# Antibody mutations at the pol4 interface

The target is DNA polymerase type-X family protein pol4 from Schizosaccharomyces pombe.

Target sequence: MKILASSTNYVLHNRLSNSQYEDARSKIVNFGGEFTNDAAKADYIFVNYSQINRVRRELRTIGTPLETCVSCKLIVKIDWLNEPKESLTPGNPYVIWH

Starting antibody Fv, numbered sequentially along each chain: VH: QVQLQQWGAGLLKPSETLSLTCAVYGGSFSGYYWSWIRQPPGKGLEWIGEIDHSGSTNYNPSLKSRVTISVETSKNQFSLKLSSVTAADTAVYYCAREDYTWDYFDYWGRGTLVTVSS VL: DIEMTQSPDSLAVSLGERATINCRSSQSVLYSSDNKNYLAWYQQNPGQPPKLLIYWASTRESGVPDRFSGSGSGTDFTLTISSLQAEDVAVYYCQQYYSTPLTFGQGTKVEIK

Modelled complex:
Amino acid sequence: MKILASSTNYVLHNRLSNSQYEDARSKIVNFGGEFTNDAAKADYIFVNYSQINRVRRELRTIGTPLETCVSCKLIVKIDWLNEPKESLTPGNPYVIWH
Amino acid sequence: QVQLQQWGAGLLKPSETLSLTCAVYGGSFSGYYWSWIRQPPGKGLEWIGEIDHSGSTNYNPSLKSRVTISVETSKNQFSLKLSSVTAADTAVYYCAREDYTWDYFDYWGRGTLVTVSS
Amino acid sequence: DIEMTQSPDSLAVSLGERATINCRSSQSVLYSSDNKNYLAWYQQNPGQPPKLLIYWASTRESGVPDRFSGSGSGTDFTLTISSLQAEDVAVYYCQQYYSTPLTFGQGTKVEIK
């Protein structure tokens, strides 16, 4: 079973070039995940930030404060998609919120 | 005591590229976000964008197509380039440090007046 | 974008009198999750960079005299200088950090009457 099977995934575009953004989307699909353009529907949100309060700011910016994402389980640093050696769990080093 | 020192050319012609550098002394460079903010003469403040030590940037959408902010982490420096300048880009340009967690600005450079001739 | 509008654009106040500066945001800057107003105030003396005075709408930065106080919530905020001193002649700016782009008010110039 692929590492992102049965997950709905959102990529926060901030601090990513268009090519980095599209690369992340491709990796999510290749790992068996579904992509959404609506952060409020995601199980996982991938971000190019190390601090959760920075991510909270950007989610407020796009009108989807973290509190409205009832399905969100983890917020994950985008670099995990480059080296997905371990399953996404709250203890994963790339996870900045759970 | 954290100090931000900034430099760069102060007089430009239309269509040139503005280039400024800010060096950080007396504090940690890593872990903070570093911003450029500008102030046209006699007017208010406009946030240009921010960068961290890894080189990741976030820009004001109003300027994004013309702005490049970069970092030289080994020198504790970050830089601003603004391409295709016009008279509307005449301003005092400040570098500033964002609070460690939040996005208000606790330390500021002295500012550099950049004048774009007509 | 959250637009920040200050009023008045300038005011003249006698030494020792109260100065009141208003700041209005086009959207609420109160974040329900932590119940904090993402609003800062800066002082800019002539020829100087801005200096942080207040954050979270009402928390004074270290070293800022108690004559400076901030109040308000949501979209309406006030900076009050309870007894104006000569060194308080400056332009004052509000700034929201609720969302990007980070935005400032247009400034309020305070002068001695």
């Amino acid at each position: 079973m692929k590492i992102l099977a049965s997950s709905t995934n959102y990529v926060l575009h901030n601090r990513l070039s268009n090519s980095q953004y599209e690369d992340a989307r491709s990796k999510i699909v290749n790992f068996g995940g579904e992509f959404t353009n609506d952060a409020a529907k995601a199980d996982y949100i991938f971000v190019n930030y190390s601090q959760i309060n920075r991510v909270r700011r950007e989610l407020r910016t796009i009108g989807t404060p973290l509190e409205t994402c009832v399905s969100c389980k983890l917020i994950v640093k985008i670099d995990w998609l480059n080296e997905p050696k371990e399953s996404l769990t709250p203890g994963n080093p790339y996870v900045i919120w759970h | 005591q954290v100090q931000l020192q900034q430099w760069g050319a102060g007089l430009l012609k239309p269509s040139e590229t503005l280039s400024l550098t800010c060096a950080v002394y007396g504090g940690s460079f890593s872990g903070y976000y570093w911003s450029w903010i500008r102030q046209p003469p006699g007017k208010g403040l406009e946030w240009i964008g921010e960068i961290d030590h890894s080189g990741s940037t976030n820009y004001n959408p109003s300027l994004k197509s013309r702005v490049t902010i970069s970092v030289e982490t080994s020198k504790n420096q970050f830089s601003l380039k603004l391409s295709s300048v016009t008279a509307a880009d005449t301003a005092v340009y400040y570098c500033a440090r964002e609070d460690y967690t939040w996005d208000y600005f606790d330390y500021w450079g002295r500012g550099t007046l950049v004048t774009v001739s007509s | 974008d959250i637009e920040m509008t200050q009023s008045p654009d300038s005011l003249a106040v006698s030494l020792g009198e109260r100065a009141t500066i208003n700041c209005r945001s086009s959207q609420s800057v109160l974040y329900s999750s932590d119940n904090k107003n993402y609003l800062a105030w800066y002082q800019q003396n002539p020829g100087q960079p801005p200096k942080l005075l207040i954050y979270w709408a009402s928390t004074r930065e270290s070293g800022v005299p108690d004559r400076f106080s901030g109040s308000g919530s949501g979209t309406d905020f006030t900076l009050t200088i309870s007894s104006l001193q000569a060194e308080d002649v400056a332009v004052y700016y509000c700034q929201q950090y609720y969302s990007t782009p980070l935005t400032f008010g247009q400034g309020t110039k305070v002068e001695i009457k």

All structures and binding outcomes here are computed predictions, not measurements.

## Heavy-chain loops facing the target's arginines

Problem: A mutant combines heavy G31D and E98I. Heavy Gly31 grazes target Gln51, and heavy Glu98 forms a salt bridge with target Arg54. What is the predicted binding consequence?

Solution: Essentially none, so the starting design remains the parent sequence. Heavy Asp31 finds no steady partner, and heavy Ile98 only brushes target Arg54. The salt bridge appears dispensable.

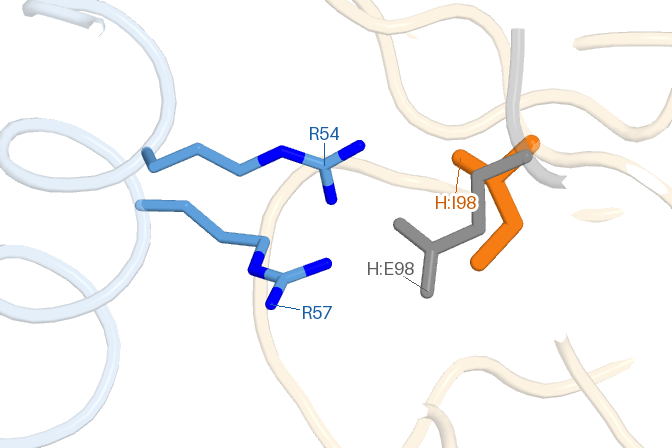
Heavy E98I beside target Arg54 and Arg57, with the old side chain gray, the new one orange and target residues blue. These views use one predicted model apiece and draw its polar contacts as dashes; the text goes by what most predictions agree on, which may be fewer bonds.

Problem: Heavy Glu50 pairs with target Arg57 near the like-charged target Glu58, while heavy Thr57 grazes target Arg15. Should we expect heavy E50W with T57Q to boost binding?

Solution: No, expect a large decline; both are discarded. The mutant cannot be placed reliably on the target. Trading a salt bridge for a bulky indole may be responsible, but the mutations are not tested separately.

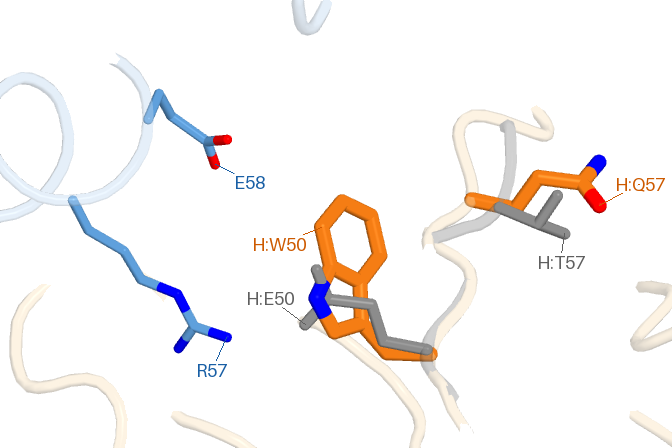
Heavy E50W and T57Q with target Arg57 and Glu58, the old binder overlaid on the new pose.

Problem: Heavy Thr101 rests against target Asn53. Is heavy T101L better, worse or a tie?

Solution: A predicted tie, so threonine stays. Heavy Leu101 makes backbone hydrogen bonds to target Asn53 and Arg54. Heavy Tyr33 gains a hydrogen bond to target Arg15, while light Tyr38 loses its packing against target Arg60. Backbone bonding need not depend on one particular side chain, which may explain the tolerance.

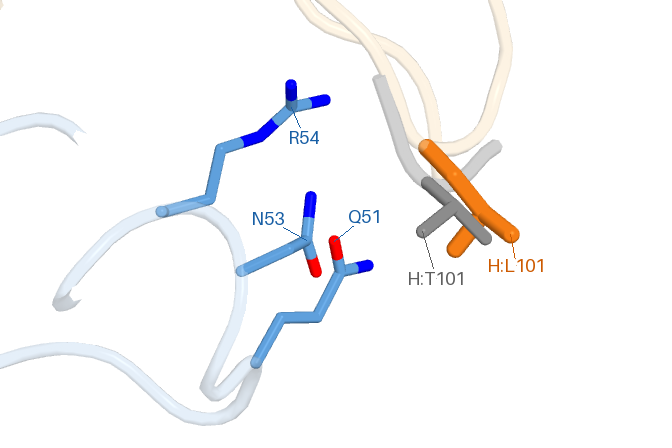
Heavy T101L with target Gln51, Asn53 and Arg54.

Problem: Heavy Ser54 has no steady partner, and heavy Glu98 pairs with target Arg54. In which direction do heavy S54R and E98L shift affinity?

Solution: Upward; predicted affinity rises greatly, and both enter the parent sequence. Heavy Arg54 hydrogen-bonds to target Asn48, despite the nearby positive charge of target Arg15. Heavy Leu98 lightly touches target Arg54 and Arg57. Leucine may avoid the cost of partly burying a carboxylate, though this pair cannot assign credit.

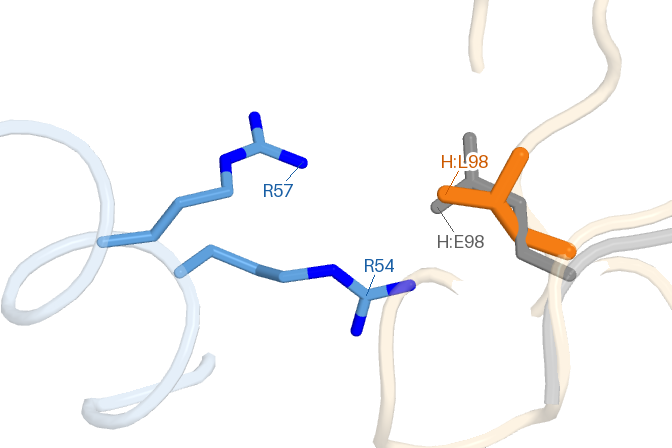
Heavy E98L with target Arg54 and Arg57.

Problem: Heavy Gly31 now lacks a steady contact, heavy Arg54 bonds to target Asn48, and light Tyr38 grazes target Arg60. Would heavy G31D and R54S with light Y38W make a stronger or weaker candidate?

Solution: Much weaker, the prediction suggests, and the parent sequence stands. No dependable binding pose emerges. The larger light-chain ring might crowd its neighbors, but there are no contacts to confirm this.

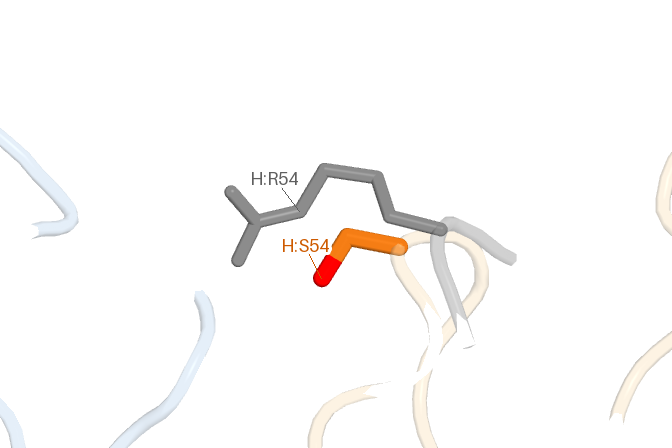
Heavy R54S, the old binder overlaid on the new pose, with no target residue close enough to draw.

Problem: Heavy G31D and R54S now accompany heavy T101S, where threonine makes a backbone hydrogen bond to target Arg54. Describe the predicted binding consequence.

Solution: None. The parent sequence is kept. Heavy Ser101 preserves the backbone bond, heavy Asp31 brushes target Gln51, and heavy Ser54 has no lasting contact. Heavy Arg54 thus looks unnecessary, pointing to heavy Leu98 as the likelier source of the earlier gain.

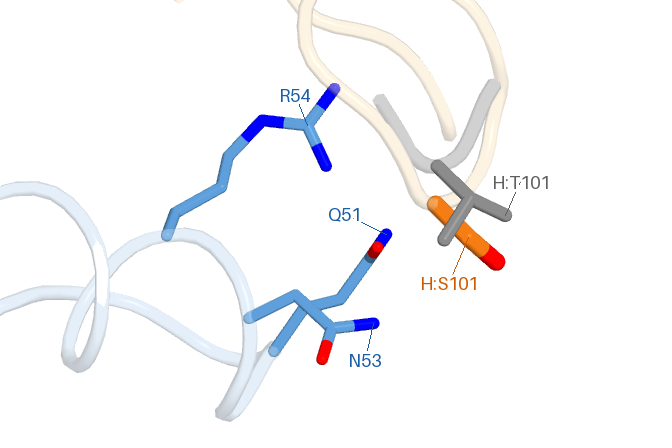
Heavy T101S with target Gln51, Asn53 and Arg54.

Problem: Heavy Trp102 lies against target Asn53. Should we expect heavy W102Y, again with heavy G31D and R54S, to boost binding?

Solution: No, expect a decline; none is retained. Heavy Tyr102 packs against and hydrogen-bonds to target Asn53, with a backbone bond to target Arg54. Elsewhere some contacts form, but heavy Tyr33, heavy Asn58 and light Thr100 lose contacts with target Arg15, Asn14 and Glu58, respectively. Since the previous mutant tolerates the two accompanying mutations, the smaller ring is the likelier cause.

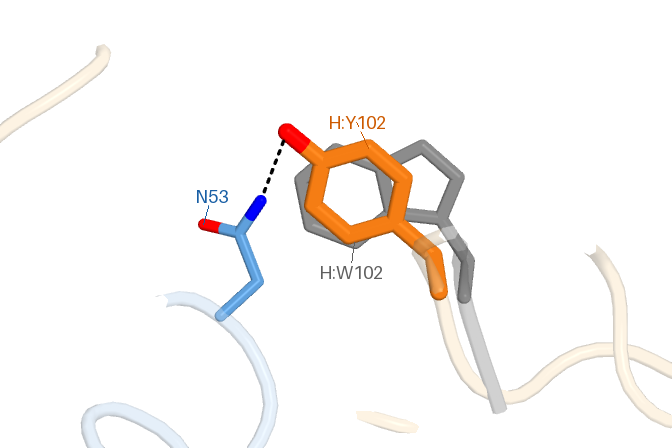
Heavy W102Y with target Asn53.

Problem: Heavy Arg54 bonds to target Asn48, and heavy Asp99 makes a backbone hydrogen bond to target Arg54. Is heavy R54S with D99S better, worse or a tie?

Solution: Slightly better in the prediction. The parent sequence becomes the starting design plus heavy E98L and D99S. Heavy Ser99 keeps the backbone bond, and heavy Ser54 grazes target Arg15. Removing a positive charge beside that arginine may offset the lost hydrogen bond.

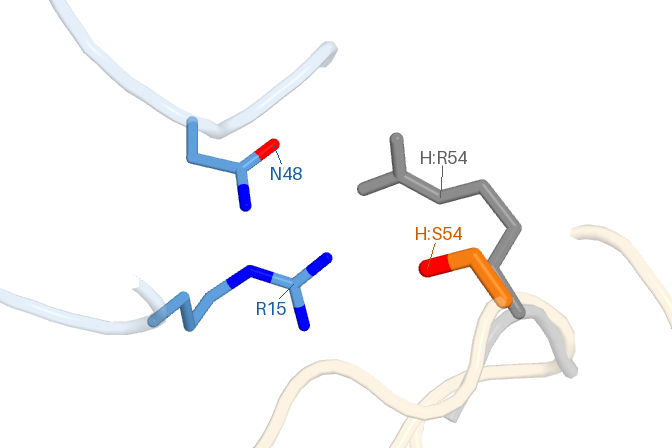
Heavy R54S with target Arg15 and Asn48.

## CDR-L3 and the heavy-chain loops

Problem: Light Tyr98 packs against target Arg60 and makes a backbone bond to it. Heavy Gly31 grazes target Gln51, and heavy Ser99 bonds to target Arg54. Which way does light Y98W with heavy G31D and S99D shift affinity?

Solution: Downward; predicted affinity drops, and the parent sequence stays. The antibody adopts a different pose, with light Trp98 against target His13 and Asn14 and bonded to the backbone of target Arg15 and Leu16. Heavy Asp31 and Asp99 only brush target Arg54. The indole may fit the original site poorly, although its effect is not isolated.

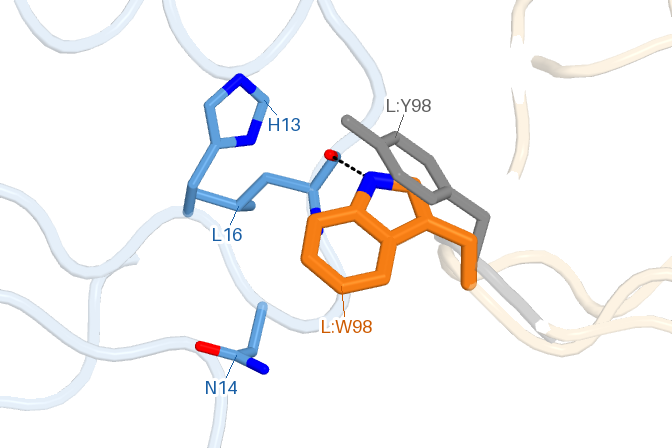
Light Y98W with target His13, Asn14 and Leu16, the old binder overlaid on the new pose.

Problem: Light Ser99 rests on target Thr61, while heavy Gly31 and Ser99 meet target Gln51 and Arg54 as before. Would light S99T with heavy G31N and S99D make a stronger or weaker candidate?

Solution: Far weaker by prediction, so it is set aside. Without a trustworthy pose, contacts cannot show which mutation is responsible.

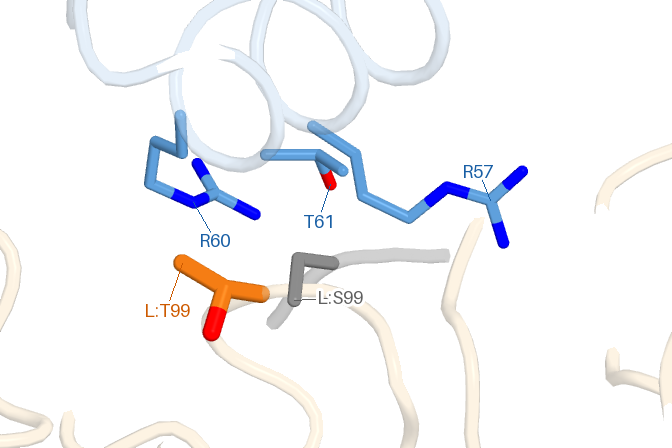
Light S99T with target Arg57, Arg60 and Thr61.

Problem: Heavy His53 has no steady target contact, and heavy Ser99 makes its backbone bond to target Arg54. Describe the predicted consequence of heavy H53Y with S99D.

Solution: Improvement. Both are carried forward, giving a parent sequence with heavy Tyr53, Leu98 and the original Asp99. Heavy Tyr53 also lacks a steady partner, and heavy Asp99 keeps the backbone bond, so contacts do not explain the gain. Tyrosine might support the shape of CDR-H2.

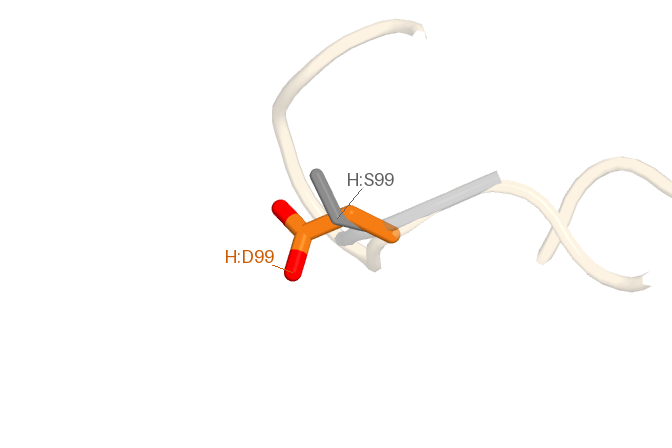
Heavy S99D, with no target residue close enough to draw.

Problem: Heavy Leu98 lightly touches target Arg54 and Arg57, while heavy Gly31 and Tyr53 have no steady partners. Should we expect heavy G31D, Y53H and L98F to boost binding?

Solution: No, expect a steep decline; the parent sequence holds. No reliable pose is found. A rigid phenyl ring may be too large beside the target arginines, but losing heavy Tyr53 or adding heavy Asp31 could also contribute.

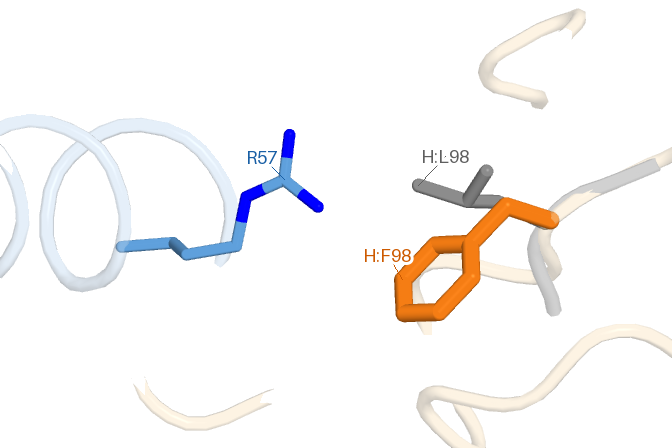
Heavy L98F with target Arg57, the old binder overlaid on the new pose.

Problem: Heavy Gly31 lacks a steady contact, and light Ser99 sits against target Thr61. Is heavy G31D with light S99T better, worse or a tie?

Solution: A computed tie, and neither is adopted. Heavy Asp31 finds no steady partner, while light Thr99 reaches both target Arg60 and Thr61. The added packing may be offset elsewhere: heavy Glu50 approaches the like-charged target Glu58, and light Tyr31 loses packing against target Arg56.

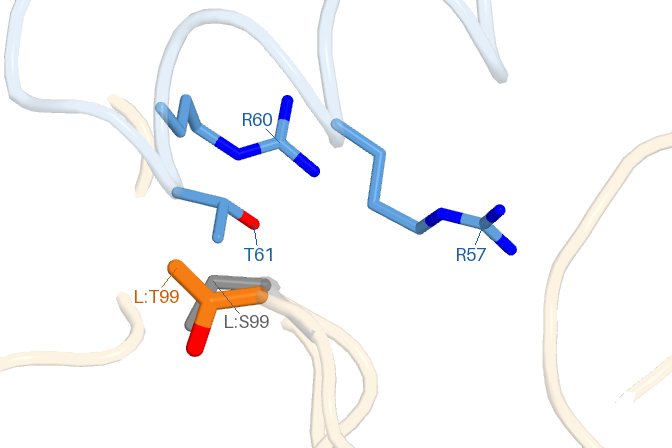
Light S99T with target Arg57, Arg60 and Thr61.

Problem: Would light S99T alone, replacing the serine against target Thr61, make a stronger or weaker candidate?

Solution: Much weaker, according to the prediction, so serine stays. Light Thr99 again meets target Arg60 and Thr61, and heavy Glu50 again nears target Glu58. Heavy Gly31 gains a backbone bond to target Gln51, but heavy Tyr100 and Trp102 lose theirs to target Arg54, and heavy Asn58 loses its bond to target Asn14. The branched side chain may shift the interface in a way that depends on the remaining sequence. Contacts do not explain why heavy Asp31 compensates in the previous mutant.

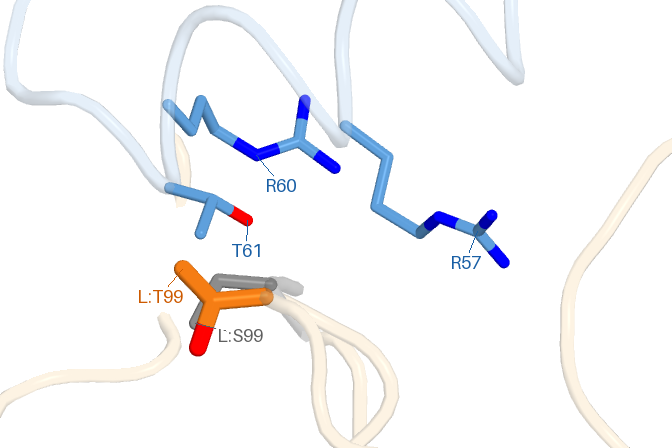
Light S99T beside target Arg57, Arg60 and Thr61.

## The whole interface

The best design carries heavy H53Y and E98L. It is predicted to bind far better than the start, with moderate confidence in the modelled interface.

Final sequence: VH: QVQLQQWGAGLLKPSETLSLTCAVYGGSFSGYYWSWIRQPPGKGLEWIGEIDYSGSTNYNPSLKSRVTISVETSKNQFSLKLSSVTAADTAVYYCARLDYTWDYFDYWGRGTLVTVSS VL: DIEMTQSPDSLAVSLGERATINCRSSQSVLYSSDNKNYLAWYQQNPGQPPKLLIYWASTRESGVPDRFSGSGSGTDFTLTISSLQAEDVAVYYCQQYYSTPLTFGQGTKVEIK

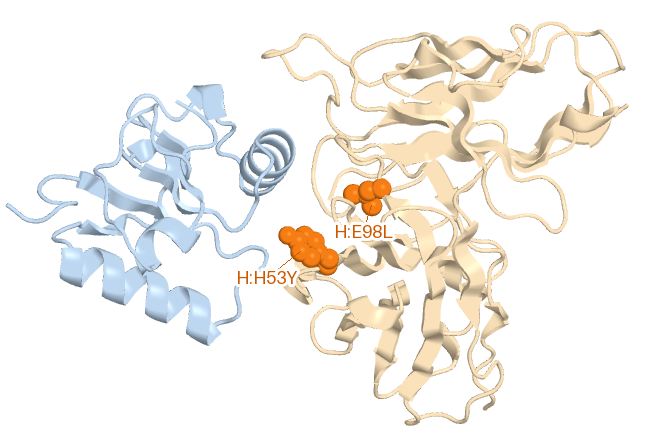
The final complex, with the target pale blue, the binder pale orange and side chains that differ from the start as orange spheres.

The predictions favor well-placed acids against this arginine-rich surface: heavy Glu50 for target Arg57, heavy Asp52 for target Arg15, and heavy Asp103 for target Arg54 and Arg57. Heavy residues 99 to 102 add backbone bonds to target Gln51, Asn53 and Arg54, and heavy position 101 tolerates threonine, leucine or serine.

Aromatic packing comes from heavy Tyr33 and Trp102 and from light Tyr31 and Tyr98. Small polar residues supply hydrogen bonds: heavy Ser56 and Asn58, and light Ser33 and Thr100. The favored combination also has leucine at heavy 98, tyrosine at heavy 53 and serine at light 99, so not every possible salt bridge is needed.

The predictions argue against light S99T alone. They also discourage tryptophan at heavy 50, light 38 or light 98, phenylalanine at heavy 98 and tyrosine at heavy 102, although each of these appears only alongside other mutations.